# Side-chain replacements in a nanobody against an ArnR1-like protein

The target is an ArnR1-like winged helix-turn-helix domain-containing protein from a Candidatus Bathyarchaeota archaeon.

Target sequence: MTRRTRAEVILNILTLASNGVTKTRLMYHCNMNYMHFNRYLKELLEAELIQELKTNSAEGIIRKYKTTEKGMQLVEILRKAKEYINI

Starting nanobody, numbered sequentially along the chain: QVQLQESGGGLEQPGGSLRLSCATSGVISSIIEMGWYRQAPGKQRELVATFDIGGNTDYADFVEGRFTISRDNAKNTVYLQMNGLRPEDTAVYYCHADLVDAVRDIDLVYWGQGTQVTVSS

In silico complex, binder last:
Amino acid sequence: MTRRTRAEVILNILTLASNGVTKTRLMYHCNMNYMHFNRYLKELLEAELIQELKTNSAEGIIRKYKTTEKGMQLVEILRKAKEYINI
Amino acid sequence: QVQLQESGGGLEQPGGSLRLSCATSGVISSIIEMGWYRQAPGKQRELVATFDIGGNTDYADFVEGRFTISRDNAKNTVYLQMNGLRPEDTAVYYCHADLVDAVRDIDLVYWGQGTQVTVSS
């Protein structure tokens, strides 16, 4: 029985958020419940691998997430590692 | 559009209890996560408890089993039952909701105005 590795999940999140993405779209494509996704997201924010973009609107605060330059460096490292090992 | 209104804060003794309420109104079918955050003076706002539309709950480690988040769907109200209160629980508590507008492909975040909880030392 194969579970997704932590590295695979992080790679997916950072890749999907490279040009900015809603939280909901990230969760959908990562096939995660809110609780597990929020834990990954908190960790990535604290490590400055992803950043939160906020825009005020008449209806509330519009929120998106975008992978930082540091995060894109990690994406390249993880992609290269995947060529050599199963992650 | 969603409106959040907190109530139930107040002054309490160490070891006491309070129940915070967050009434929601508006397009509540778009809410995918709700919860409580708190902010003490000079500190960053921090997560206390959340629940999602699947009924899964999450609590910050400092809660240590003392608080329980729940909801009453008939009243569109989310609760935070706070037991075993400590002086370090003193803060403004904010209700928070994440919503999805699938038509416009955006996420919206709403905050209440906050309710003060004070636990005497």

Every structure and outcome here is a computer model's assessment of the interface, and none comes from an experiment.

## CDR3 along the target's strands

The first candidate, Ile106Tyr + Tyr110Asn, is predicted to bind worse than the starting design. In the original CDR3, Ile106 rests against target Ile62, while Tyr110 lies on target Glu59 and Gly60 and hydrogen-bonds to the Glu59 backbone. The candidate has no reliable docked arrangement, so neither replacement can be singled out. The starting design remains the running best.

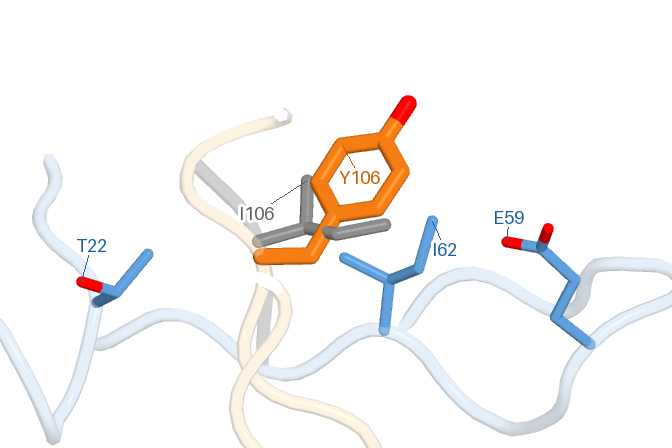
Ile106Tyr near target Thr22, Glu59 and Ile62, with the old side chain gray, the new one orange and target residues blue. These views use one predicted model apiece and draw its polar contacts as dashes; a bond that most other predictions lack is treated as absent in the text.

Asp107Pro + Leu108Phe + Tyr110Phe, all in CDR3, also lowers predicted binding. Binder Asp107 normally hydrogen-bonds to target Lys23 and Thr24 and pairs its backbone with that of target Arg63, while binder Leu108 covers target Glu59, Gly60 and Ile62. Proline has neither a carboxylate nor a backbone NH, making it a plausible culprit, but the model cannot place this candidate with confidence.

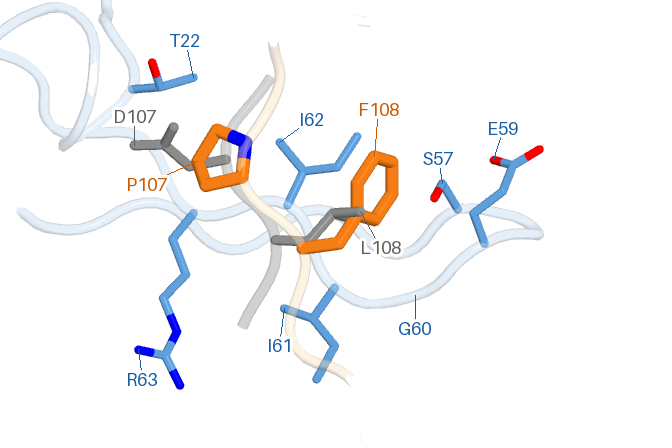
Asp107Pro + Leu108Phe beside target Thr22, Glu59, Gly60, Ile62 and Arg63.

## CDR2 on the helix, and CDR3 around Thr24

With Asp52Phe + Asn56Thr + Leu108Phe, the nanobody is predicted to bind better. In CDR2, Asp52 lay against target Tyr34 alone, whereas Phe52 also reaches Met35 and Asn38 of the same helix. Thr56 trades a glancing contact with target Asn33 for packing on Met35, and Phe108 keeps the leucine's partners. Binder Ile53 also takes over from binder Glu33 against Tyr34.

An aromatic ring probably suits this tyrosine and methionine surface better than a carboxylate, though the replacements share the credit. All three enter the running best.

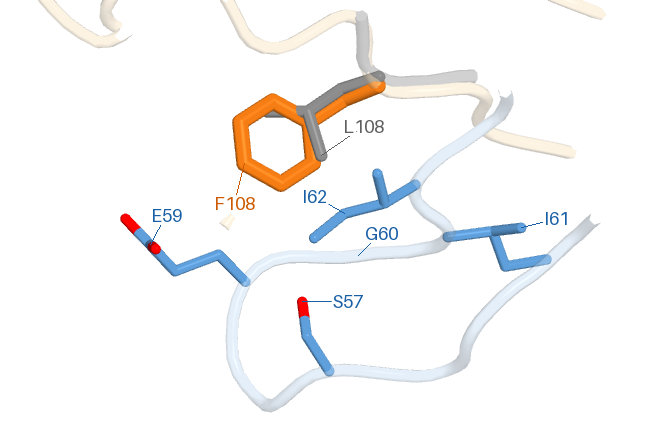
Leu108Phe beside target Glu59, Gly60 and Ile62.

Val100His improves predicted binding again and is kept. Both residues at this CDR3 position sit against target Thr24. Histidine's polar ring may be a better neighbour for a threonine, but no new contact explains the gain.

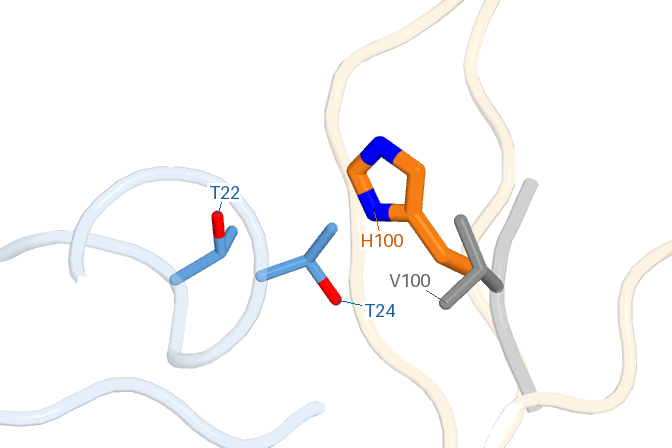
Val100His near target Thr22 and Thr24.

Phe52His + Asp107Tyr is predicted to bind far worse. It removes the phenyl ring from target Tyr34 and Met35, along with the aspartate that bonds to target Lys23 and Thr24 and here forms a salt bridge with Arg63. Tyrosine is probably too bulky for that polar niche, but with both sites changed and no dependable placement, the cause is uncertain.

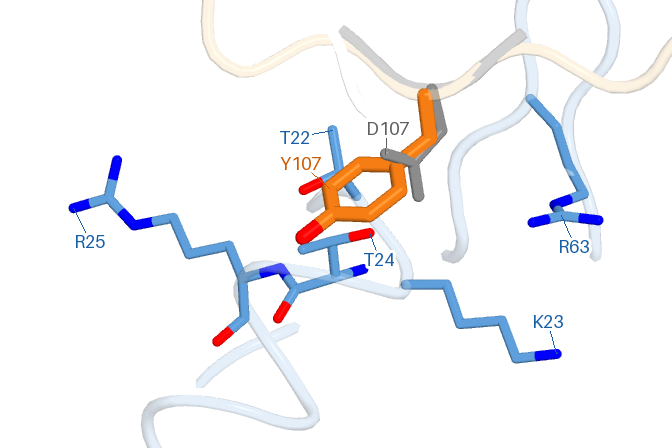
Asp107Tyr, laid onto the earlier design's pose, with target Thr22, Lys23, Thr24, Arg25 and Arg63.

Predicted binding also falls with Asp105Asn. In the running best, this CDR3 aspartate hydrogen-bonds to target Thr22 and forms a salt bridge with Arg25. Asparagine only grazes them, and a new hydrogen bond from binder Gln1 to the backbone of target Ala58 does not compensate. Because the two side chains are nearly the same shape, the negative charge is probably what matters.

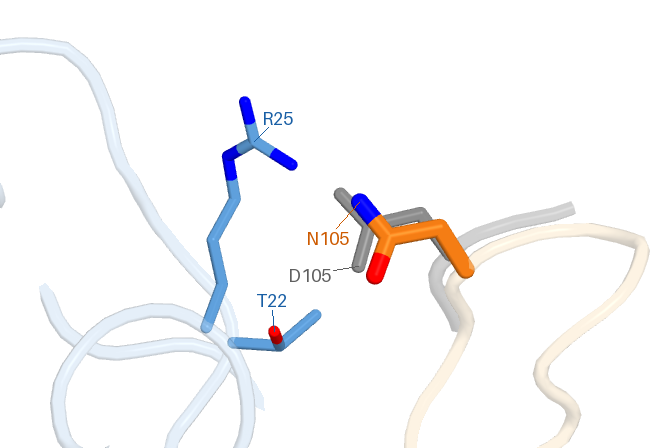
Asp105Asn near target Thr22 and Arg25.

## The Tyr34 patch and the acidic contacts

Ile53Ser leaves predicted binding about the same and is not adopted. The CDR2 isoleucine leans on target Tyr34, which the smaller serine hardly reaches. This packing evidently adds little, a reminder that a visible contact need not be an important one.

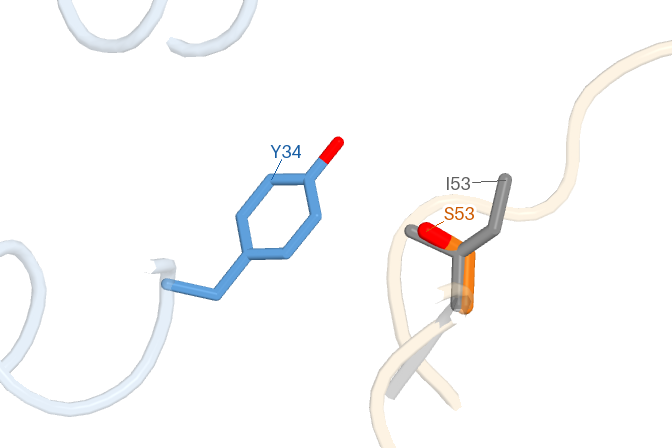
Ile53Ser beside target Tyr34.

Ile53Lys + Gly54Asp is predicted to bind better and becomes the running best. Lys53 only brushes target Tyr34, but where Gly54 had no lasting contact, Asp54 lies against that tyrosine and hydrogen-bonds to its backbone. Binder Thr56 gains packing on target Asn33 and a hydrogen bond to the Met35 backbone, and binder Phe52 regains contact with target Asn38.

Short polar side chains often cap the exposed backbone NH groups at the start of a helix, which may be happening here. Asp54 looks the likelier contributor, although it is not tested alone.

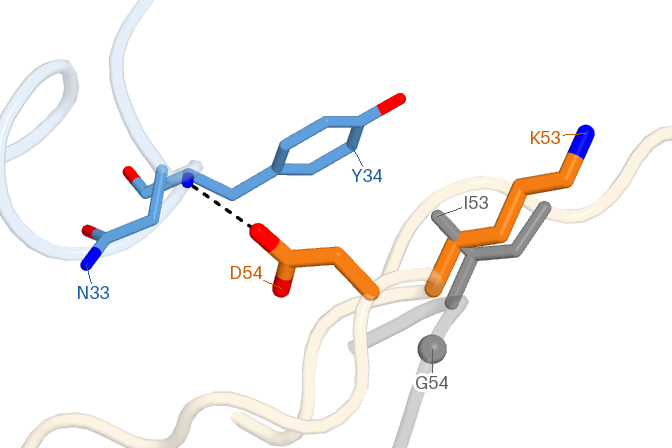
Ile53Lys + Gly54Asp beside target Asn33 and Tyr34.

For Asp58Gly + Asp107Asn, the prediction is far worse binding. Glycine gives up both the packing of binder Asp58 on target Met35 and its salt bridge with Arg39. Asn107 preserves the hydrogen bonds to target Lys23, Thr24 and Arg63 but no longer rests on Thr22. Either replacement could be costly, since each removes a negative charge beside basic target residues.

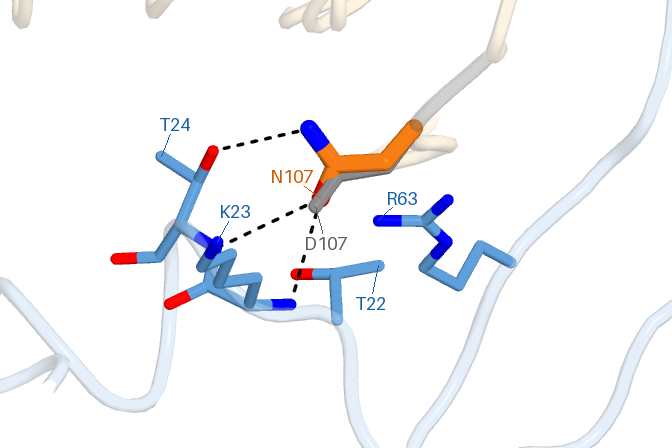
Asp107Asn among target Thr22, Lys23, Thr24 and Arg63.

On its own, Ile106Phe is predicted to bind worse. The ring still meets target Ile62, but neighbouring binder Asp105 loses its hydrogen bond to target Thr22. The shape of residue 106 may therefore help position this stretch of CDR3.

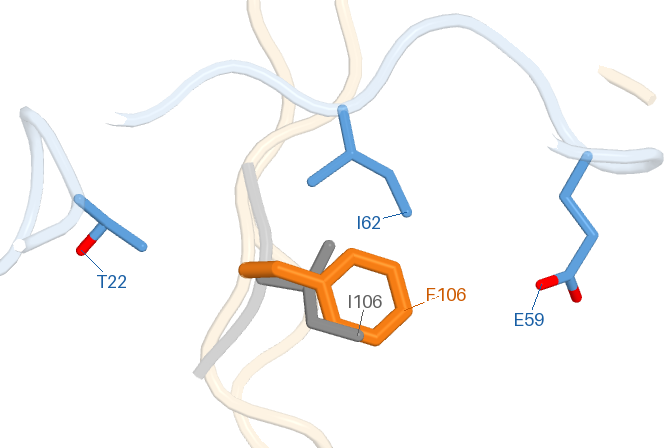
Ile106Phe near target Thr22, Glu59 and Ile62.

## CDR1 at the rim, and CDR3 near Glu59

Ser30Asp raises predicted binding and is carried forward. The CDR1 serine has no persistent partner, and the aspartate merely skims target Tyr28, too little to explain the result. Longer-range attraction to the target's many lysines and arginines is one possibility.

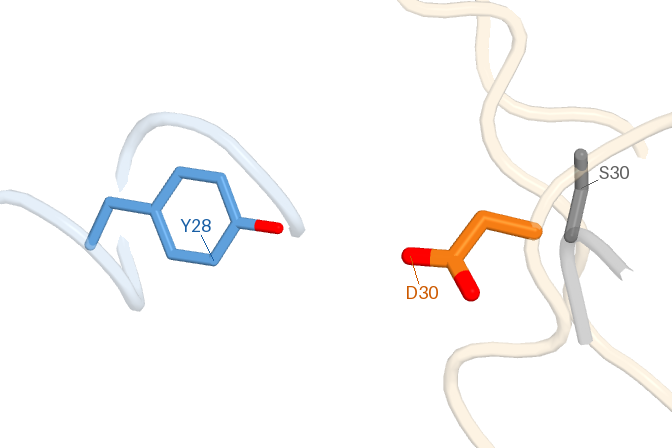
Ser30Asp near target Tyr28.

Ser29Tyr + Leu99Met is also predicted to bind better, and both replacements join the running best. Ser29 in CDR1 made no regular contact, whereas the longer tyrosine reaches target Glu59 with a hydrogen bond. Neither leucine nor methionine at CDR3 position 99 holds a contact with the target. The new bond is the simplest explanation, but an indirect effect of Met99 remains possible.

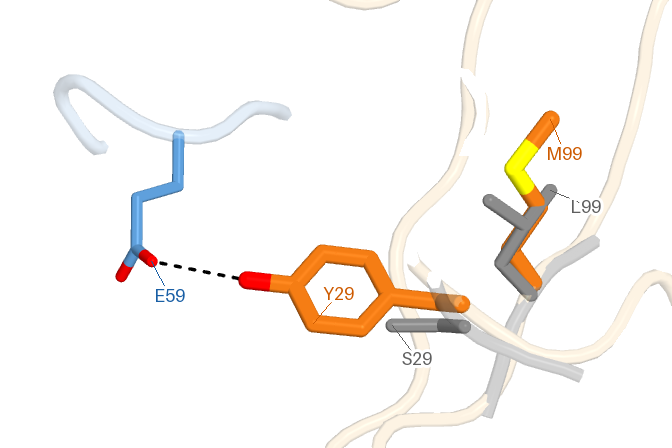
Ser29Tyr + Leu99Met, shown with target Glu59.

The model expects Arg104Lys + Val109Tyr to bind worse. Locally, little changes in CDR3: Lys104 retains the salt bridge with target Glu59, and Tyr109 retains the backbone pairing with target Ile61 and the packing on Arg63. Elsewhere, however, the hydrogen bonds from binder Tyr29 to target Glu59 and from binder Asp105 to target Thr22 disappear. Replacements can keep their own contacts while unsettling others.

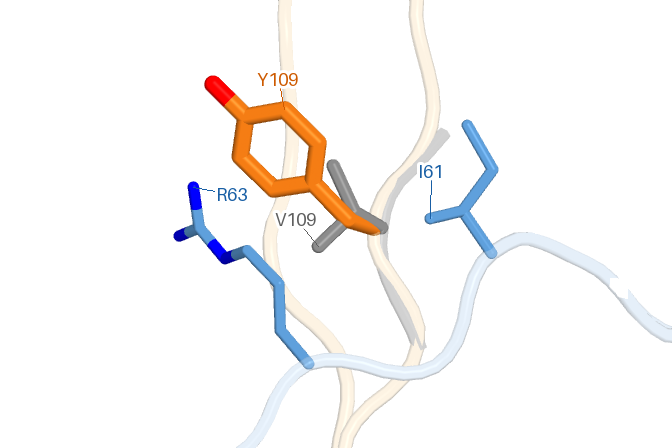
Val109Tyr beside target Ile61 and Arg63.

Arg104Tyr + Ile106Val + Phe108Arg likewise weakens predicted binding. Tyr104 loses the salt bridge with target Glu59, while Val106 stays on target Ile62. Arg108 lies against Glu59 and bonds to its backbone, but abandons the Gly60 and Ile62 surface that phenylalanine covered. Binder Asp105 and Tyr110 also lose their hydrogen bonds to target Thr22 and Glu59, respectively. Moving the positive charge to position 108 apparently fails to offset these losses.

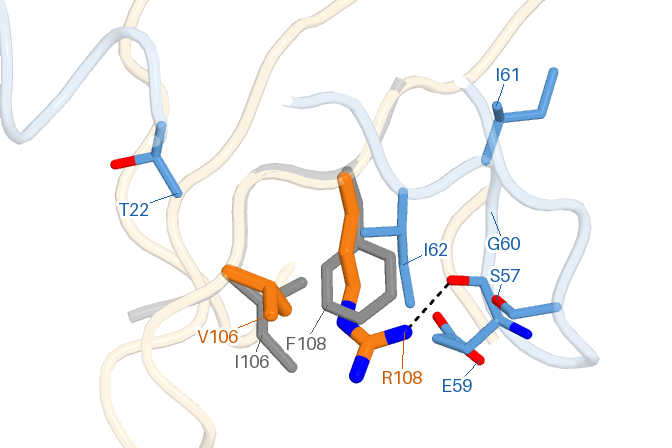
Ile106Val + Phe108Arg near target Thr22, Glu59, Gly60 and Ile62.

## CDR1 and CDR2 around Tyr34, with the Ile62 patch

Phe52Asp + Phe108Leu restores two starting residues and is predicted to bind far worse. Asp52 keeps target Tyr34 but loses Met35 and Asn38, and Leu108 falls short of target Ile62. Binder Asp54 also leaves Tyr34, and binder Tyr29 loses its bond to target Glu59. The gains, including a hydrogen bond from binder Glu33 to target Asn38 and a salt bridge from binder Asp107 to target Arg63, are not enough. At least one of the two phenylalanines seems to matter greatly.

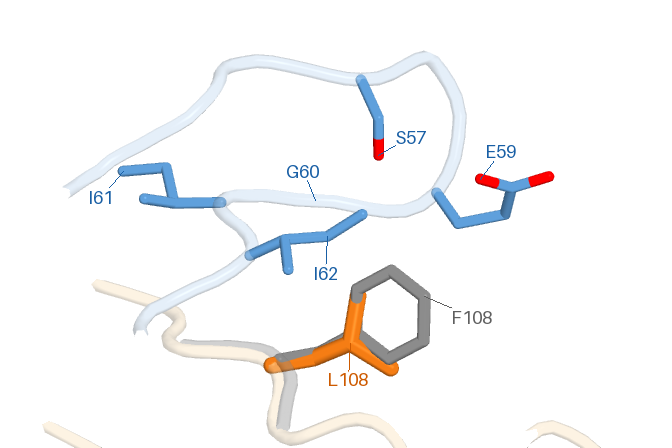
Phe108Leu beside target Glu59, Gly60 and Ile62.

Ile32Val makes no appreciable difference to predicted binding, so the isoleucine stays. In the running best, this CDR1 residue only lightly touches target Thr24 and Tyr34, while valine settles against Tyr34. Either branched hydrophobic side chain appears adequate.

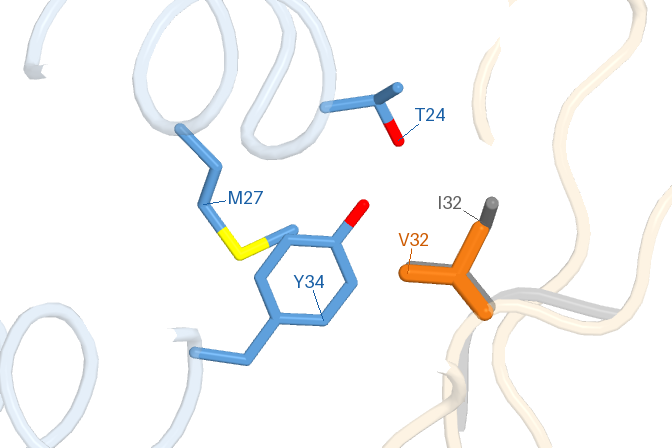
Ile32Val near target Thr24, Met27 and Tyr34.

Glu33Asn + Asp54Val brings a large drop in predicted binding. In CDR1, Asn33 exchanges the glutamate's salt bridge with target Lys23 for packing and a hydrogen bond on target Tyr34. Val54, whose side chain cannot hydrogen-bond, loses hold of Tyr34 altogether. Binder Thr56 lets go of target Asn33 and the Met35 backbone, and binder Phe52 of target Asn38. The contacts that arrived with Asp54 thus leave with it, though the lost salt bridge may matter as much.

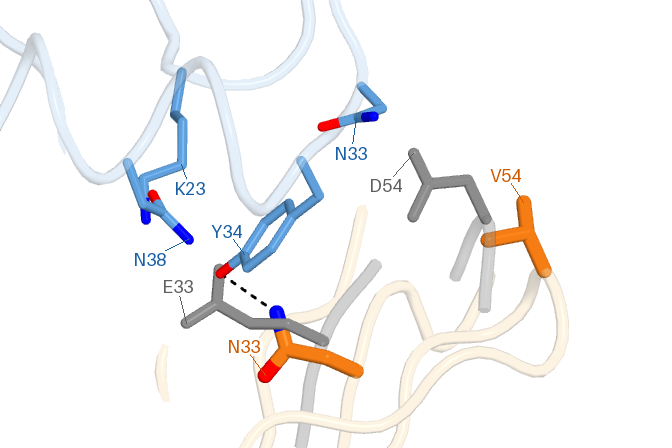
Glu33Asn + Asp54Val with target Lys23, Asn33, Tyr34 and Asn38.

Phe52Val + Asp54Glu is predicted to bind worse. Valine reaches target Tyr34 but not Met35 or Asn38, and Glu54 scarcely meets Tyr34, losing the backbone hydrogen bond. Binder Thr56 again loses its Asn33 packing and Met35 bond on the target, and binder Glu33 its salt bridge with target Lys23. Glutamate preserves the charge at position 54, so side-chain length may matter there, although the smaller residue 52 could also be responsible.

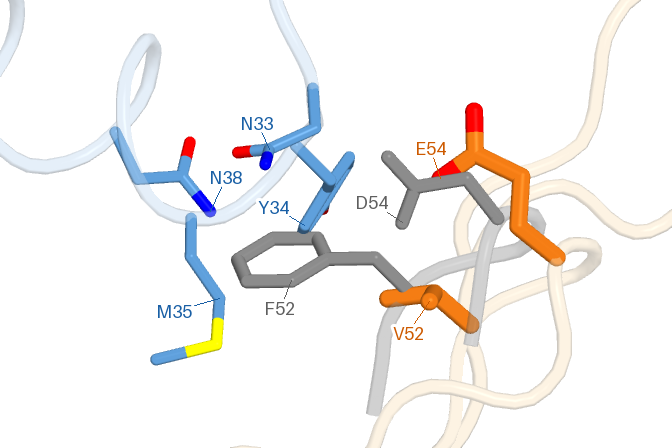
Phe52Val + Asp54Glu beside target Asn33, Tyr34, Met35 and Asn38.

## The whole interface

The best design overall is the running best reached with Ser29Tyr + Leu99Met. It carries Ser29Tyr + Ser30Asp + Asp52Phe + Ile53Lys + Gly54Asp + Asn56Thr + Leu99Met + Val100His + Leu108Phe. It is predicted to bind far better than the starting nanobody, with a confidently modelled interface.

Its sequence: QVQLQESGGGLEQPGGSLRLSCATSGVIYDIIEMGWYRQAPGKQRELVATFFKDGTTDYADFVEGRFTISRDNAKNTVYLQMNGLRPEDTAVYYCHADMHDAVRDIDFVYWGQGTQVTVSS

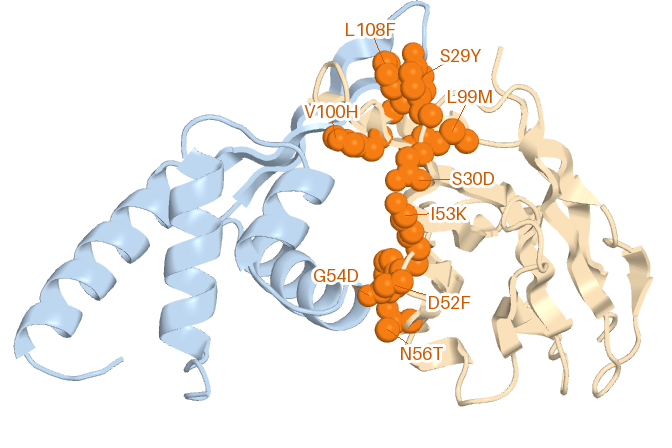
The whole final complex, with the target pale blue, the binder pale orange and side chains that differ from the start as orange spheres.

The predictions favor acidic binder residues facing the target's basic ones: Glu33 at Lys23, Asp58 at Arg39, Asp98 at Lys23 and Arg63, and Asp105 at Arg25. Binder Asp107 adds hydrogen bonds around target Lys23 and Thr24. Only Asp105 is tested alone, and Asp98 is never varied.

On the target's Tyr34 helix, they favor an aromatic Phe52 with short polar neighbours, Asp54 and Thr56, that reach the backbone. Along the target's strands, they favor hydrophobic Ile106 and Phe108 over Ile62, with binder residues 107 and 109 pairing backbone to backbone. Target Glu59 is met by the positive charge of Arg104 and hydrogen bonds from Tyr29 and Tyr110. His100 and Asp30 each help for less clear reasons, while binder positions 32 and 53 appear tolerant.

The predictions argue against removing the acidic contacts, shrinking Phe52, putting proline or tyrosine at 107, and enlarging Ile106. They also discourage CDR3 replacements that keep their own contacts but cost Asp105 its hydrogen bond to target Thr22.